Antibody variants against a Chloroflexota HemN C-terminal domain-containing protein

The target was a HemN C-terminal domain-containing protein from Chloroflexota, possibly a single domain of it.

Target sequence: MNEKIGPELQLSETVILGLRLSEGIEAVEIQRRFGIDLLRQYRQQVAEAVSLGLLECAGSRIRLTRKGRLLGNEVFWRFLPE

Starting antibody Fv, numbered sequentially along each chain: VH: QVQLQQSGAELVKPGASVKLSCKASGYSYTSLFAYWVKQRPGQGLEWIGEIFIRYGYTNFNEKFKSKATLTVDKSSSTAYMQLSSLTSEDSAVYYCTRFSKRAYWGQGTLVTVSA VL: DIQMTQSPASLSVSVGETVTITCRASENIYNNVAWYQQKQGKSPQLLVYAADNLEDGVPSRFSGSGSGTQYSLKINSLQSEDFGSYYCQHQSAETLTFGGGTKLEIK

This is the structural model for those sequences.
């Protein structure tokens, strides 16, 4: 299907799918694929999720904590466009 | 608002397959996930599996991994579940749900497996 | 995976009584519990989300509570329209789990 999808929605879906995987997402890979600095684009969302114990960052890699996995949707909604 | 319309009741013979559909409306884009739930008469709700609509990735309750196949037609915003090698244990109502910021439930599809 | 153990399996009560249904998770699920009501022949309907948040349009006689591994749905002053089945539900990043259900019969 050749549905028109804005870059913001495509990025959101890629982030959400990646976070469902145990290894999470690599911000360097997102920069390479989309030309977007993930940690700048989602700076507030990532900072809030980390402060709540839902995400952890190791260098440029972002992944769900155990708590984040058990709250999955609470994390994922933060990355959906308005 | 998301609305989910499921296909009609099915009466099928043991050993056959059936393909159930669930059409979403109310969005300009595909919902992230479509979920399927089984309920036998007098029993509780069982999660069958999910499909990430845009990319087609599936994740199943292990119990249903060999029984159910999930697909999606993005152009019509319709999710499908095929149930194979039907037995009387597969006689149930099957619900679809779609997940965005809220969960939405279809009306259910009754499948009756009868010799 | 998370297991949700719901009790009781069935309950027979009179209109006006107070009912409590419980659900135990196999580990701390951080209040990520929803409660559903299912009337015969109908789809499940959301009552409570995130352990204690009442869904819009749900009567205030319903309330949820709990933390950690223990969660409850309470129905104060039961009405005849409250009969049916009730389910707790947890949704992680990977799985969707329902409790075994509670059939509420009006005496």
């Amino acid at each position: 299907m050749n549905e028109k999808i804005g870059p913001e929605l495509q990025l959101s879906e890629t982030v959400i799918l990646g976070l469902r995987l145990s290894e999470g997402i690599e911000a360097v890979e997102i920069q390479r694929r989309f030309g977007i600095d993930l940690l700048r684009q989602y700076r507030q969302q990532v900072a809030e999720a980390v402060s709540l114990g839902l995400l952890e960052c190791a260098g440029s890699r972002i992944r769900l904590t155990r708590k984040g996995r058990l709250l999955g949707n609470e994390v994922f909604w933060r990355f959906l466009p308005e | 608002q998301v609305q989910l319309q499921q296909s009609g009741a099915e009466l099928v013979k043991p050993g056959a397959s059936v393909k159930l559909s669930c059409k979403a409306s109310g969005y300009s884009y595909t919902s992230l996930f479509a979920y399927w739930v089984k309920q036998r008469p007098g029993q509780g709700l069982e999660w069958i599996g999910e499909i990430f609509i845009r990319y087609g990735y599936t994740n199943f309750n292990e119990k249903f991994k060999s029984k159910a196949t999930l697909t999606v037609d993005k152009s019509s915003s319709t999710a499908y579940m095929q149930l194979s090698s039907l037995t009387s244990e597969d006689s149930a109502v099957y619900y679809c749900t779609r997940f965005s910021k809220r969960a939405y439930w279809g009306q259910g599809t009754l499948v009756t497996v009868s010799a | 995976d998370i297991q949700m153990t719901q009790s009781p399996a069935s309950l027979s009560v009179s209109v006006g009584e107070t009912v409590t249904i419980t659900c135990r998770a196999s580990e701390n699920i951080y209040n990520n519990v929803a409660w559903y009501q299912q009337k015969q022949g109908k789809s499940p309907q959301l009552l409570v989300y995130a352990a204690d948040n009442l869904e819009d349009g749900v009567p205030s006689r319903f309330s949820g509570s709990g933390s950690g591994t223990q969660y409850s749905l309470k129905i104060n002053s039961l009405q005849s329209e409250d009969f049916g089945s009730y389910y707790c539900q947890h949704q992680s990043a990977e799985t969707l789990t329902f409790g075994g259900g509670t059939k509420l019969e009006i005496k």

All structures and binding outcomes described here were computed, and none was measured.

The first design combined heavy F52W/R54L with light S92D. Heavy F52 had packed on target E13 and L17, heavy R54 had touched target I5 and formed a salt bridge with E13, and light S92 had grazed target R69 and L70. The predicted verdict was strongly destabilizing for binding. No reliable pose emerged, perhaps because leucine could not pair with the glutamate.

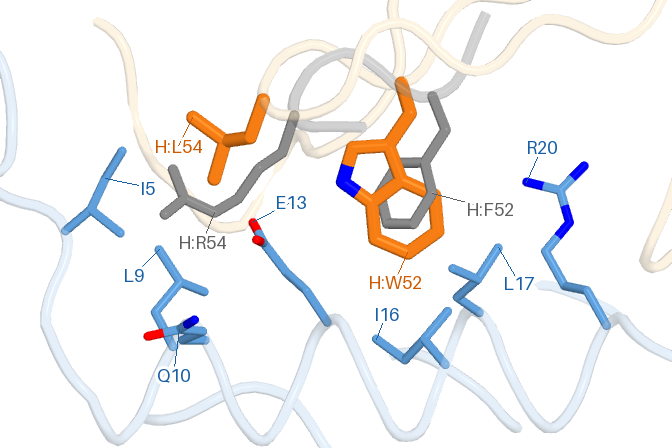
Heavy R54L and F52W near target I5, E13 and L17, with old side chains gray, new ones orange and target residues blue. Only one of the repeated predictions is pictured each time, with dashes for its possible hydrogen bonds; only those that persist from model to model count as bonds in the text.

Next came heavy F33A/K101Y with light A93E. Heavy F33 had rested on target R20, and heavy K101 had brushed target W77. Light A93 had made backbone hydrogen bonds to target R20 and R69 and packed on R69 and F76. The variant's predicted affinity was far lower than the current lead's, with no convincing pose. Glutamate may have been a poor fit beside F76, and alanine offered R20 little surface.

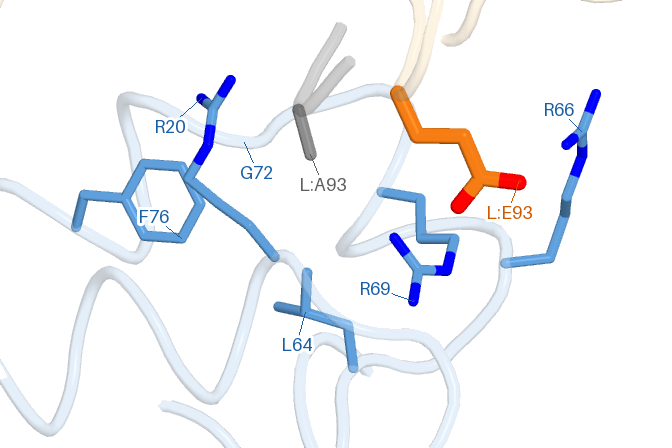
Light A93E laid onto the earlier design's pose, near target R20, R69 and F76.

Heavy Y55L/Y57K with light Y30S replaced three tyrosines. Both heavy residues had lain against target L17, with Y55 also on E13, while light Y30 had covered target K67, L70 and L71. The computed affinity trailed the current lead's by a wide margin, and the complex could not be placed with confidence. Serine was probably too small to cover the two leucines.

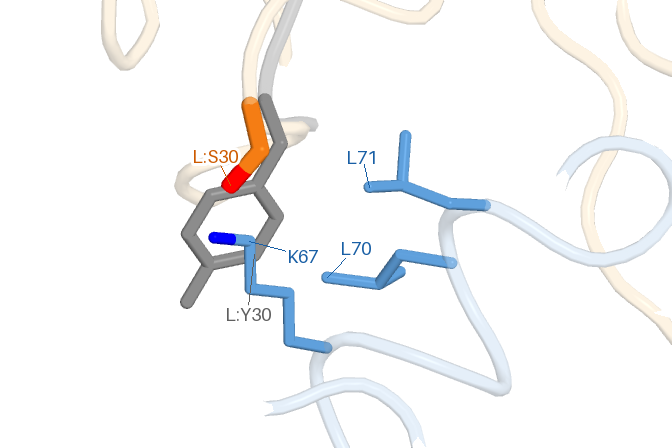
Light Y30S beside target K67, L70 and L71.

Heavy L32V/F52L/K101S altered the residues on target E13 and L80 (L32), on E13 and L17 (F52), and at the edge of W77 (K101). Put simply, the binder was predicted to stick less tightly. Heavy S101 packed on W77, but V32 lost L80 and only grazed E13, and L52 kept just L17. The shorter side chain at 32 plausibly left a gap.

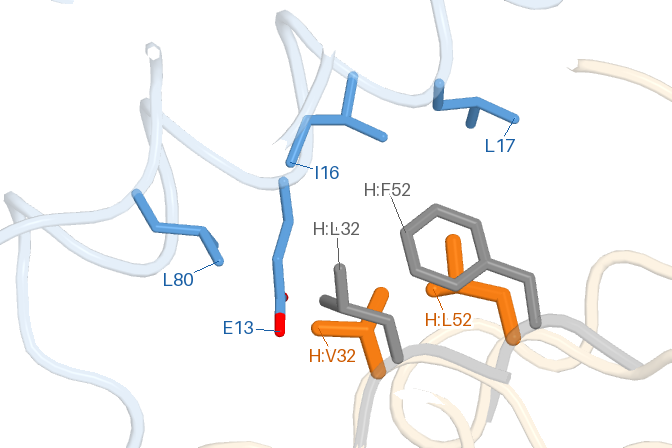
Heavy L32V and F52L near target E13, L17 and L80.

Heavy L32V/S100R with light Y30T again shortened the residues on target E13 and L80 and on K67, L70 and L71, and enlarged a serine that had skimmed W77. The set was modelled as severely destabilizing and gave no trustworthy pose. L32V had been compatible with a pose before, so suspicion fell more on the other two changes.

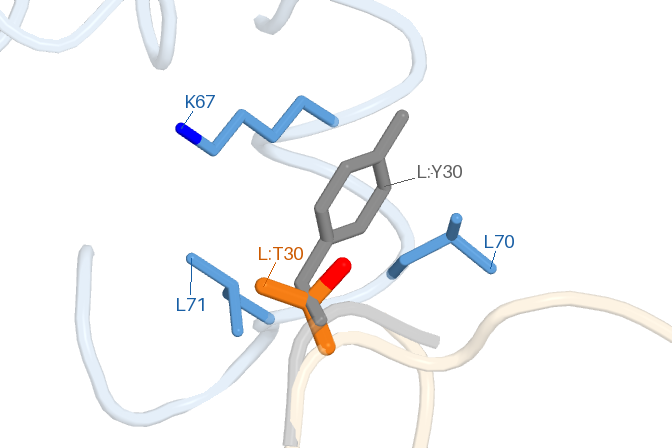
Light Y30T beside target K67, L70 and L71.

In heavy T30H with light Y30V/S92Y, the outgoing heavy T30 had only just reached target E3. Light Y30 had lain across target K67, L70 and L71, and light S92 near R69 and L70. Predicted affinity fell far below the current lead's, and no dependable pose was found. Valine may have lacked the ring's reach, or tyrosine may have crowded position 92.

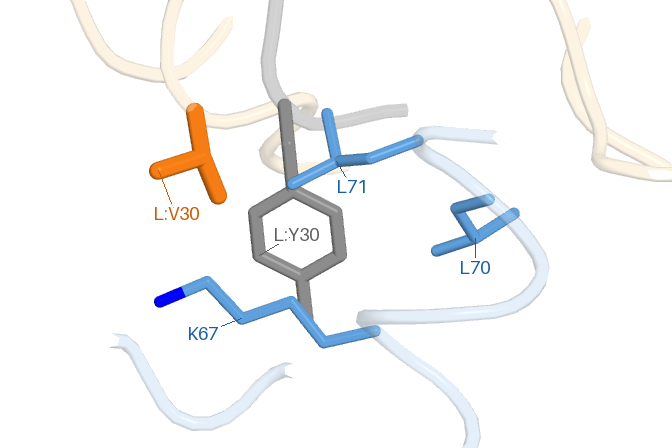
Light Y30V beside target K67, L70 and L71.

Heavy F52Y/R54Y with light N32Q changed the heavy residues around target I5, E13 and L17, along with an asparagine that had hydrogen-bonded to the backbone of target L70 and packed on L71. The expected affinity lagged far behind the current lead's, without a credible pose. The E13 salt bridge was again impossible, and glutamine may have been too long for the backbone bond.

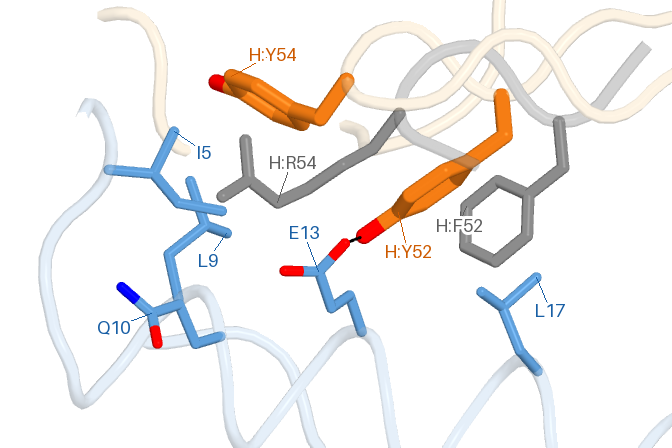
Heavy R54Y and F52Y near target I5, E13 and L17.

Heavy Y57K/F99Y was then paired with light Q91D. Heavy Y57 had packed on target L17, heavy F99 had grazed target N73, and light Q91 had hydrogen-bonded to N73. The binder was predicted to stick about as tightly as before. Heavy K57 still lay on L17, presumably through its aliphatic stem. Heavy Y99 packed on N73 while light D91 lost the hydrogen bond, so a gain and a loss may have cancelled.

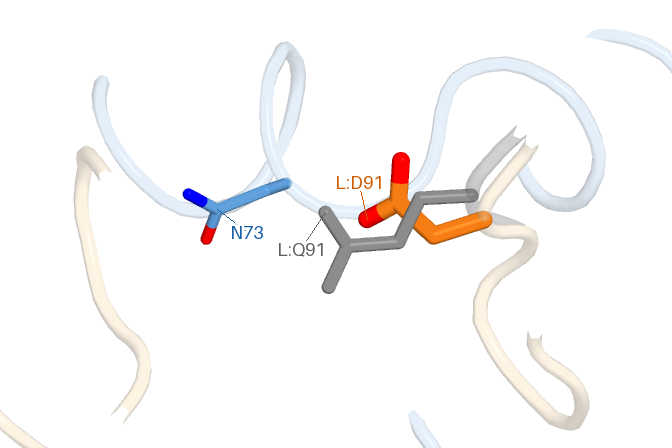
Light Q91D beside target N73.

Heavy F99Y/K101R with light A93V changed two residues that had barely reached target N73 and W77, plus the alanine held against target R20, R69 and F76. The computed verdict was stabilizing, and this design became the current lead. Heavy Y99 packed on N73 and heavy R101 on W77. Light V93 kept both backbone hydrogen bonds and added target L64 and G72 to its packing, while light S92 settled onto target L70. Loose spots seemed to have been filled, though no single change could be credited.

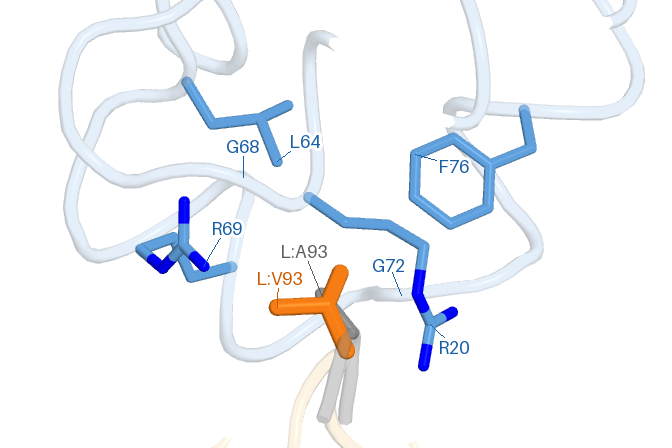
Light A93V among target R20, L64, R69, G72 and F76.

On that background came heavy F33Y/E50S/Y55D. F33 had packed on target R20, E50 had formed a salt bridge with it, and Y55 had packed on and hydrogen-bonded to target E13. Predicted affinity was much lower than the current lead's. Heavy Y33 stayed on R20, S50 made no steady contact, and D55 touched target L17 and took over the salt bridge. Neighboring contacts shifted, and light V93 lost its backbone bond to R20. Apparently an acid at 55 could not substitute for one at 50.

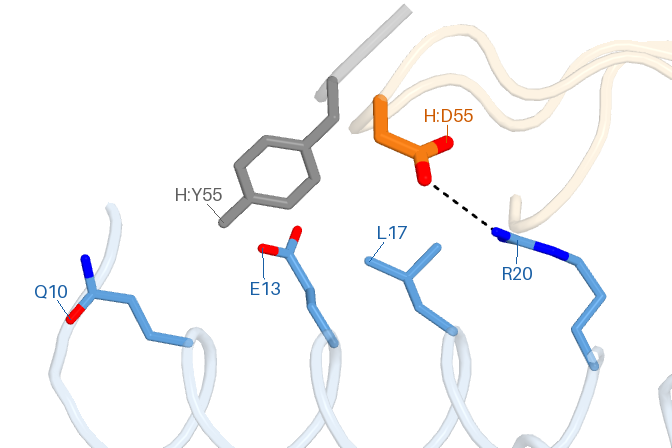
Heavy Y55D near target E13, L17 and R20.

Heavy E50V with light E27R/S92N replaced two glutamates, which had paired with target R20 and R66 respectively, and the serine on target L70. The modelled affinity fell well short of the current lead's, and no pose was convincing. Both salt bridges were forfeited, and light R27 may have repelled R66.

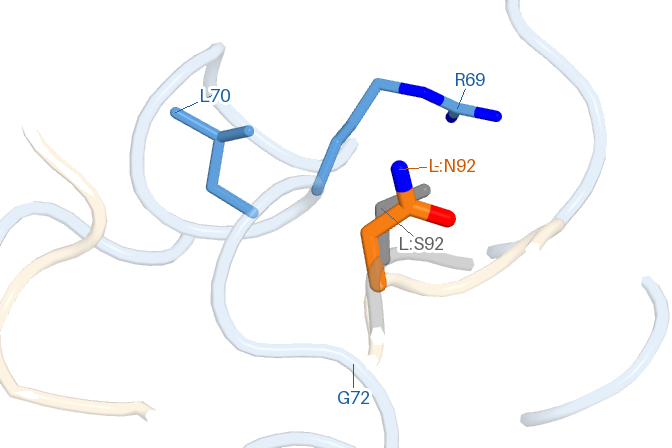
Light S92N near target R69, L70 and G72.

Heavy L32W/F33M with light N32W changed the heavy residues on target L80 and R20 and the light asparagine bonded to the target L70 backbone. The binder was expected to hold far less tightly, and it found no reliable pose. Two tryptophans may have been too bulky, and the light one gave up the amide that had made the hydrogen bond.

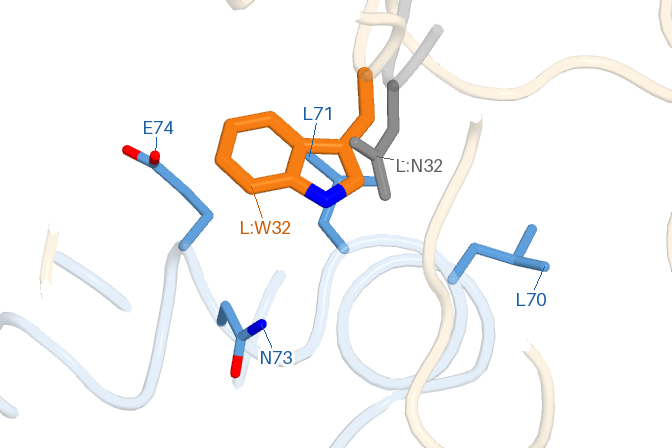
Light N32W near target L70, L71, N73 and E74.

In heavy Y35K/Y55F with light Y30R, heavy Y35 had lacked a steady target contact, heavy Y55 had hydrogen-bonded to target E13, and light Y30 had covered target K67, L70 and L71. The prediction was heavily destabilizing, with no credible pose. Light R30 would have put positive charge near K67, and heavy K35 might have disturbed the antibody's own packing.

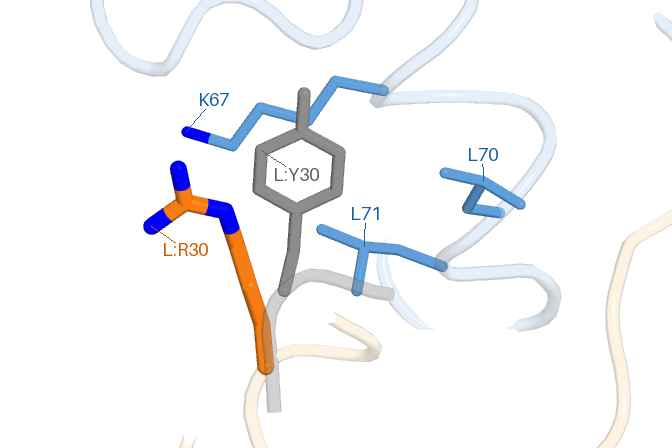
Light Y30R beside target K67, L70 and L71.

Heavy F33W with light S92M/V93E enlarged the residues on target R20 and L70 and replaced the valine nestled among target L64, R69, G72 and F76. Computed affinity was far below the current lead's, and the pose was unresolved. This second glutamate at light 93 again suggested a largely nonpolar niche, despite the arginines nearby.

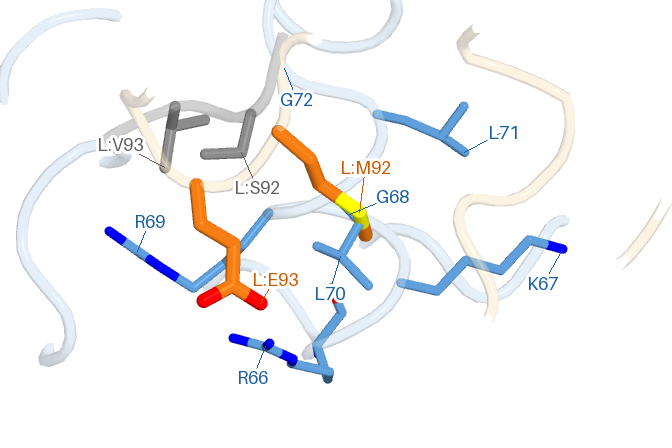
Light V93E and S92M laid onto the earlier design's pose, near target R69, L70 and G72.

Heavy Y29R/F52M/Y55M replaced three aromatics. In the current lead, Y29 had grazed target E82, F52 had packed on target E13 and L17, and Y55 had packed on and hydrogen-bonded to E13. The predicted affinity exceeded the current lead's, and this design took its place. Heavy R29 only skimmed target L9 and E82, M52 lay on L17, and M55 on E13 and L17. Heavy L32 gained packing on target E13 and I16. The flexible methionines may have let this helix seat more closely, and the Y55 hydrogen bond appeared dispensable.

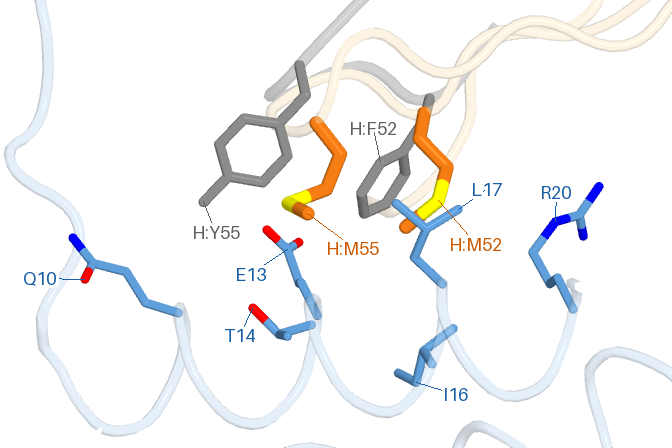
Heavy Y55M and F52M near target E13, I16 and L17.

Light N32I/H90G/Q91Y altered the hydrogen-bond partners of the target L70 backbone (N32) and target N73 (Q91), and the histidine packed on L70. The binder was predicted to grip much more weakly, with no dependable pose. Losing both amides and the histidine's packing probably left this patch poorly anchored.

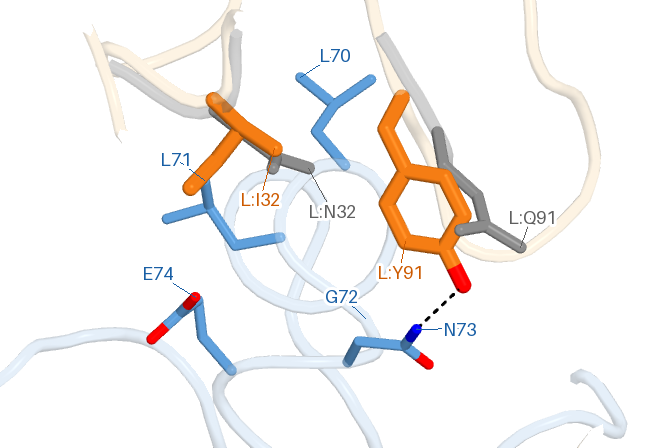
Light N32I and Q91Y near target L70, L71 and N73.

Heavy F33L/S100N was combined with light E94D. Heavy F33 had packed on target R20, heavy S100 had brushed target N73, and light E94 had formed a salt bridge with target R69. The computed verdict was roughly neutral, so the current lead stayed. Light D94 kept the bridge, heavy L33 only grazed R20, and heavy N100 made no steady contact. Heavy L32 lost target L80, but light V93 gained packing on R20, which may have compensated.

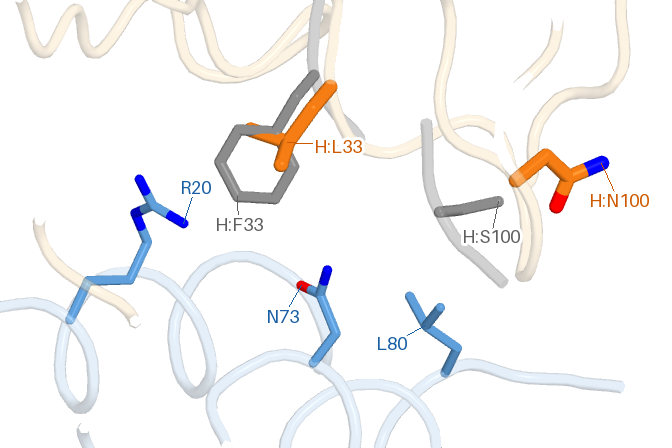
Heavy F33L and S100N near target R20, N73 and L80.

The best design overall carried heavy Y29R/F52M/Y55M/F99Y/K101R and light A93V. It was predicted to bind far better than the start, with a moderately confident interface.

Final sequence: VH: QVQLQQSGAELVKPGASVKLSCKASGYSRTSLFAYWVKQRPGQGLEWIGEIMIRMGYTNFNEKFKSKATLTVDKSSSTAYMQLSSLTSEDSAVYYCTRYSRRAYWGQGTLVTVSA VL: DIQMTQSPASLSVSVGETVTITCRASENIYNNVAWYQQKQGKSPQLLVYAADNLEDGVPSRFSGSGSGTQYSLKINSLQSEDFGSYYCQHQSVETLTFGGGTKLEIK

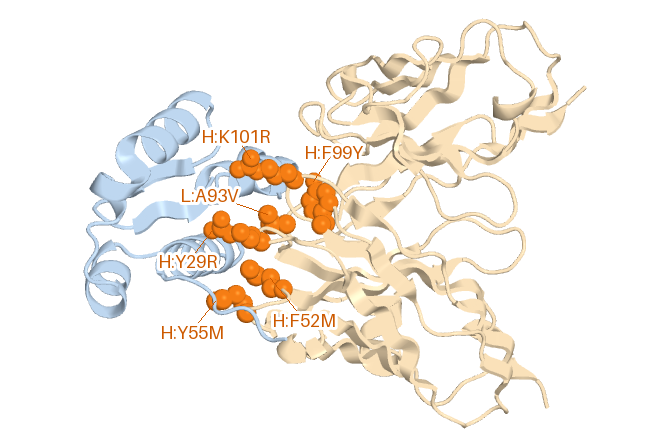
The whole final complex, with the target pale blue, the binder pale orange and side chains that differ from the start as orange spheres.

Because changes always came in groups, the preferences at individual positions remained inferences. Around target E13, I16 and L17, the predictions favored leucine at heavy 32 and flexible methionines at heavy 52 and 55, with tyrosine or lysine tolerated at heavy 57. They favored keeping the charge pairs of heavy R54 with target E13, heavy E50 with target R20, light E27 with target R66, and an acid at light 94 with target R69. Phenylalanine or leucine at heavy 33 suited R20.

Around target L70 and L71, the models favored an aromatic at light 30, the hydrogen-bonding amide of light N32, histidine at light 90 and a small serine at light 92. Valine at light 93 suited the niche by target F76 while keeping its backbone bonds. Light Q91 and heavy Y99 served target N73, and heavy R101 covered target W77. The predictions argued against glutamate at light 93, replacing light Y30 or N32, enlarging light S92, putting larger rings at heavy 52, and giving up the salt bridges.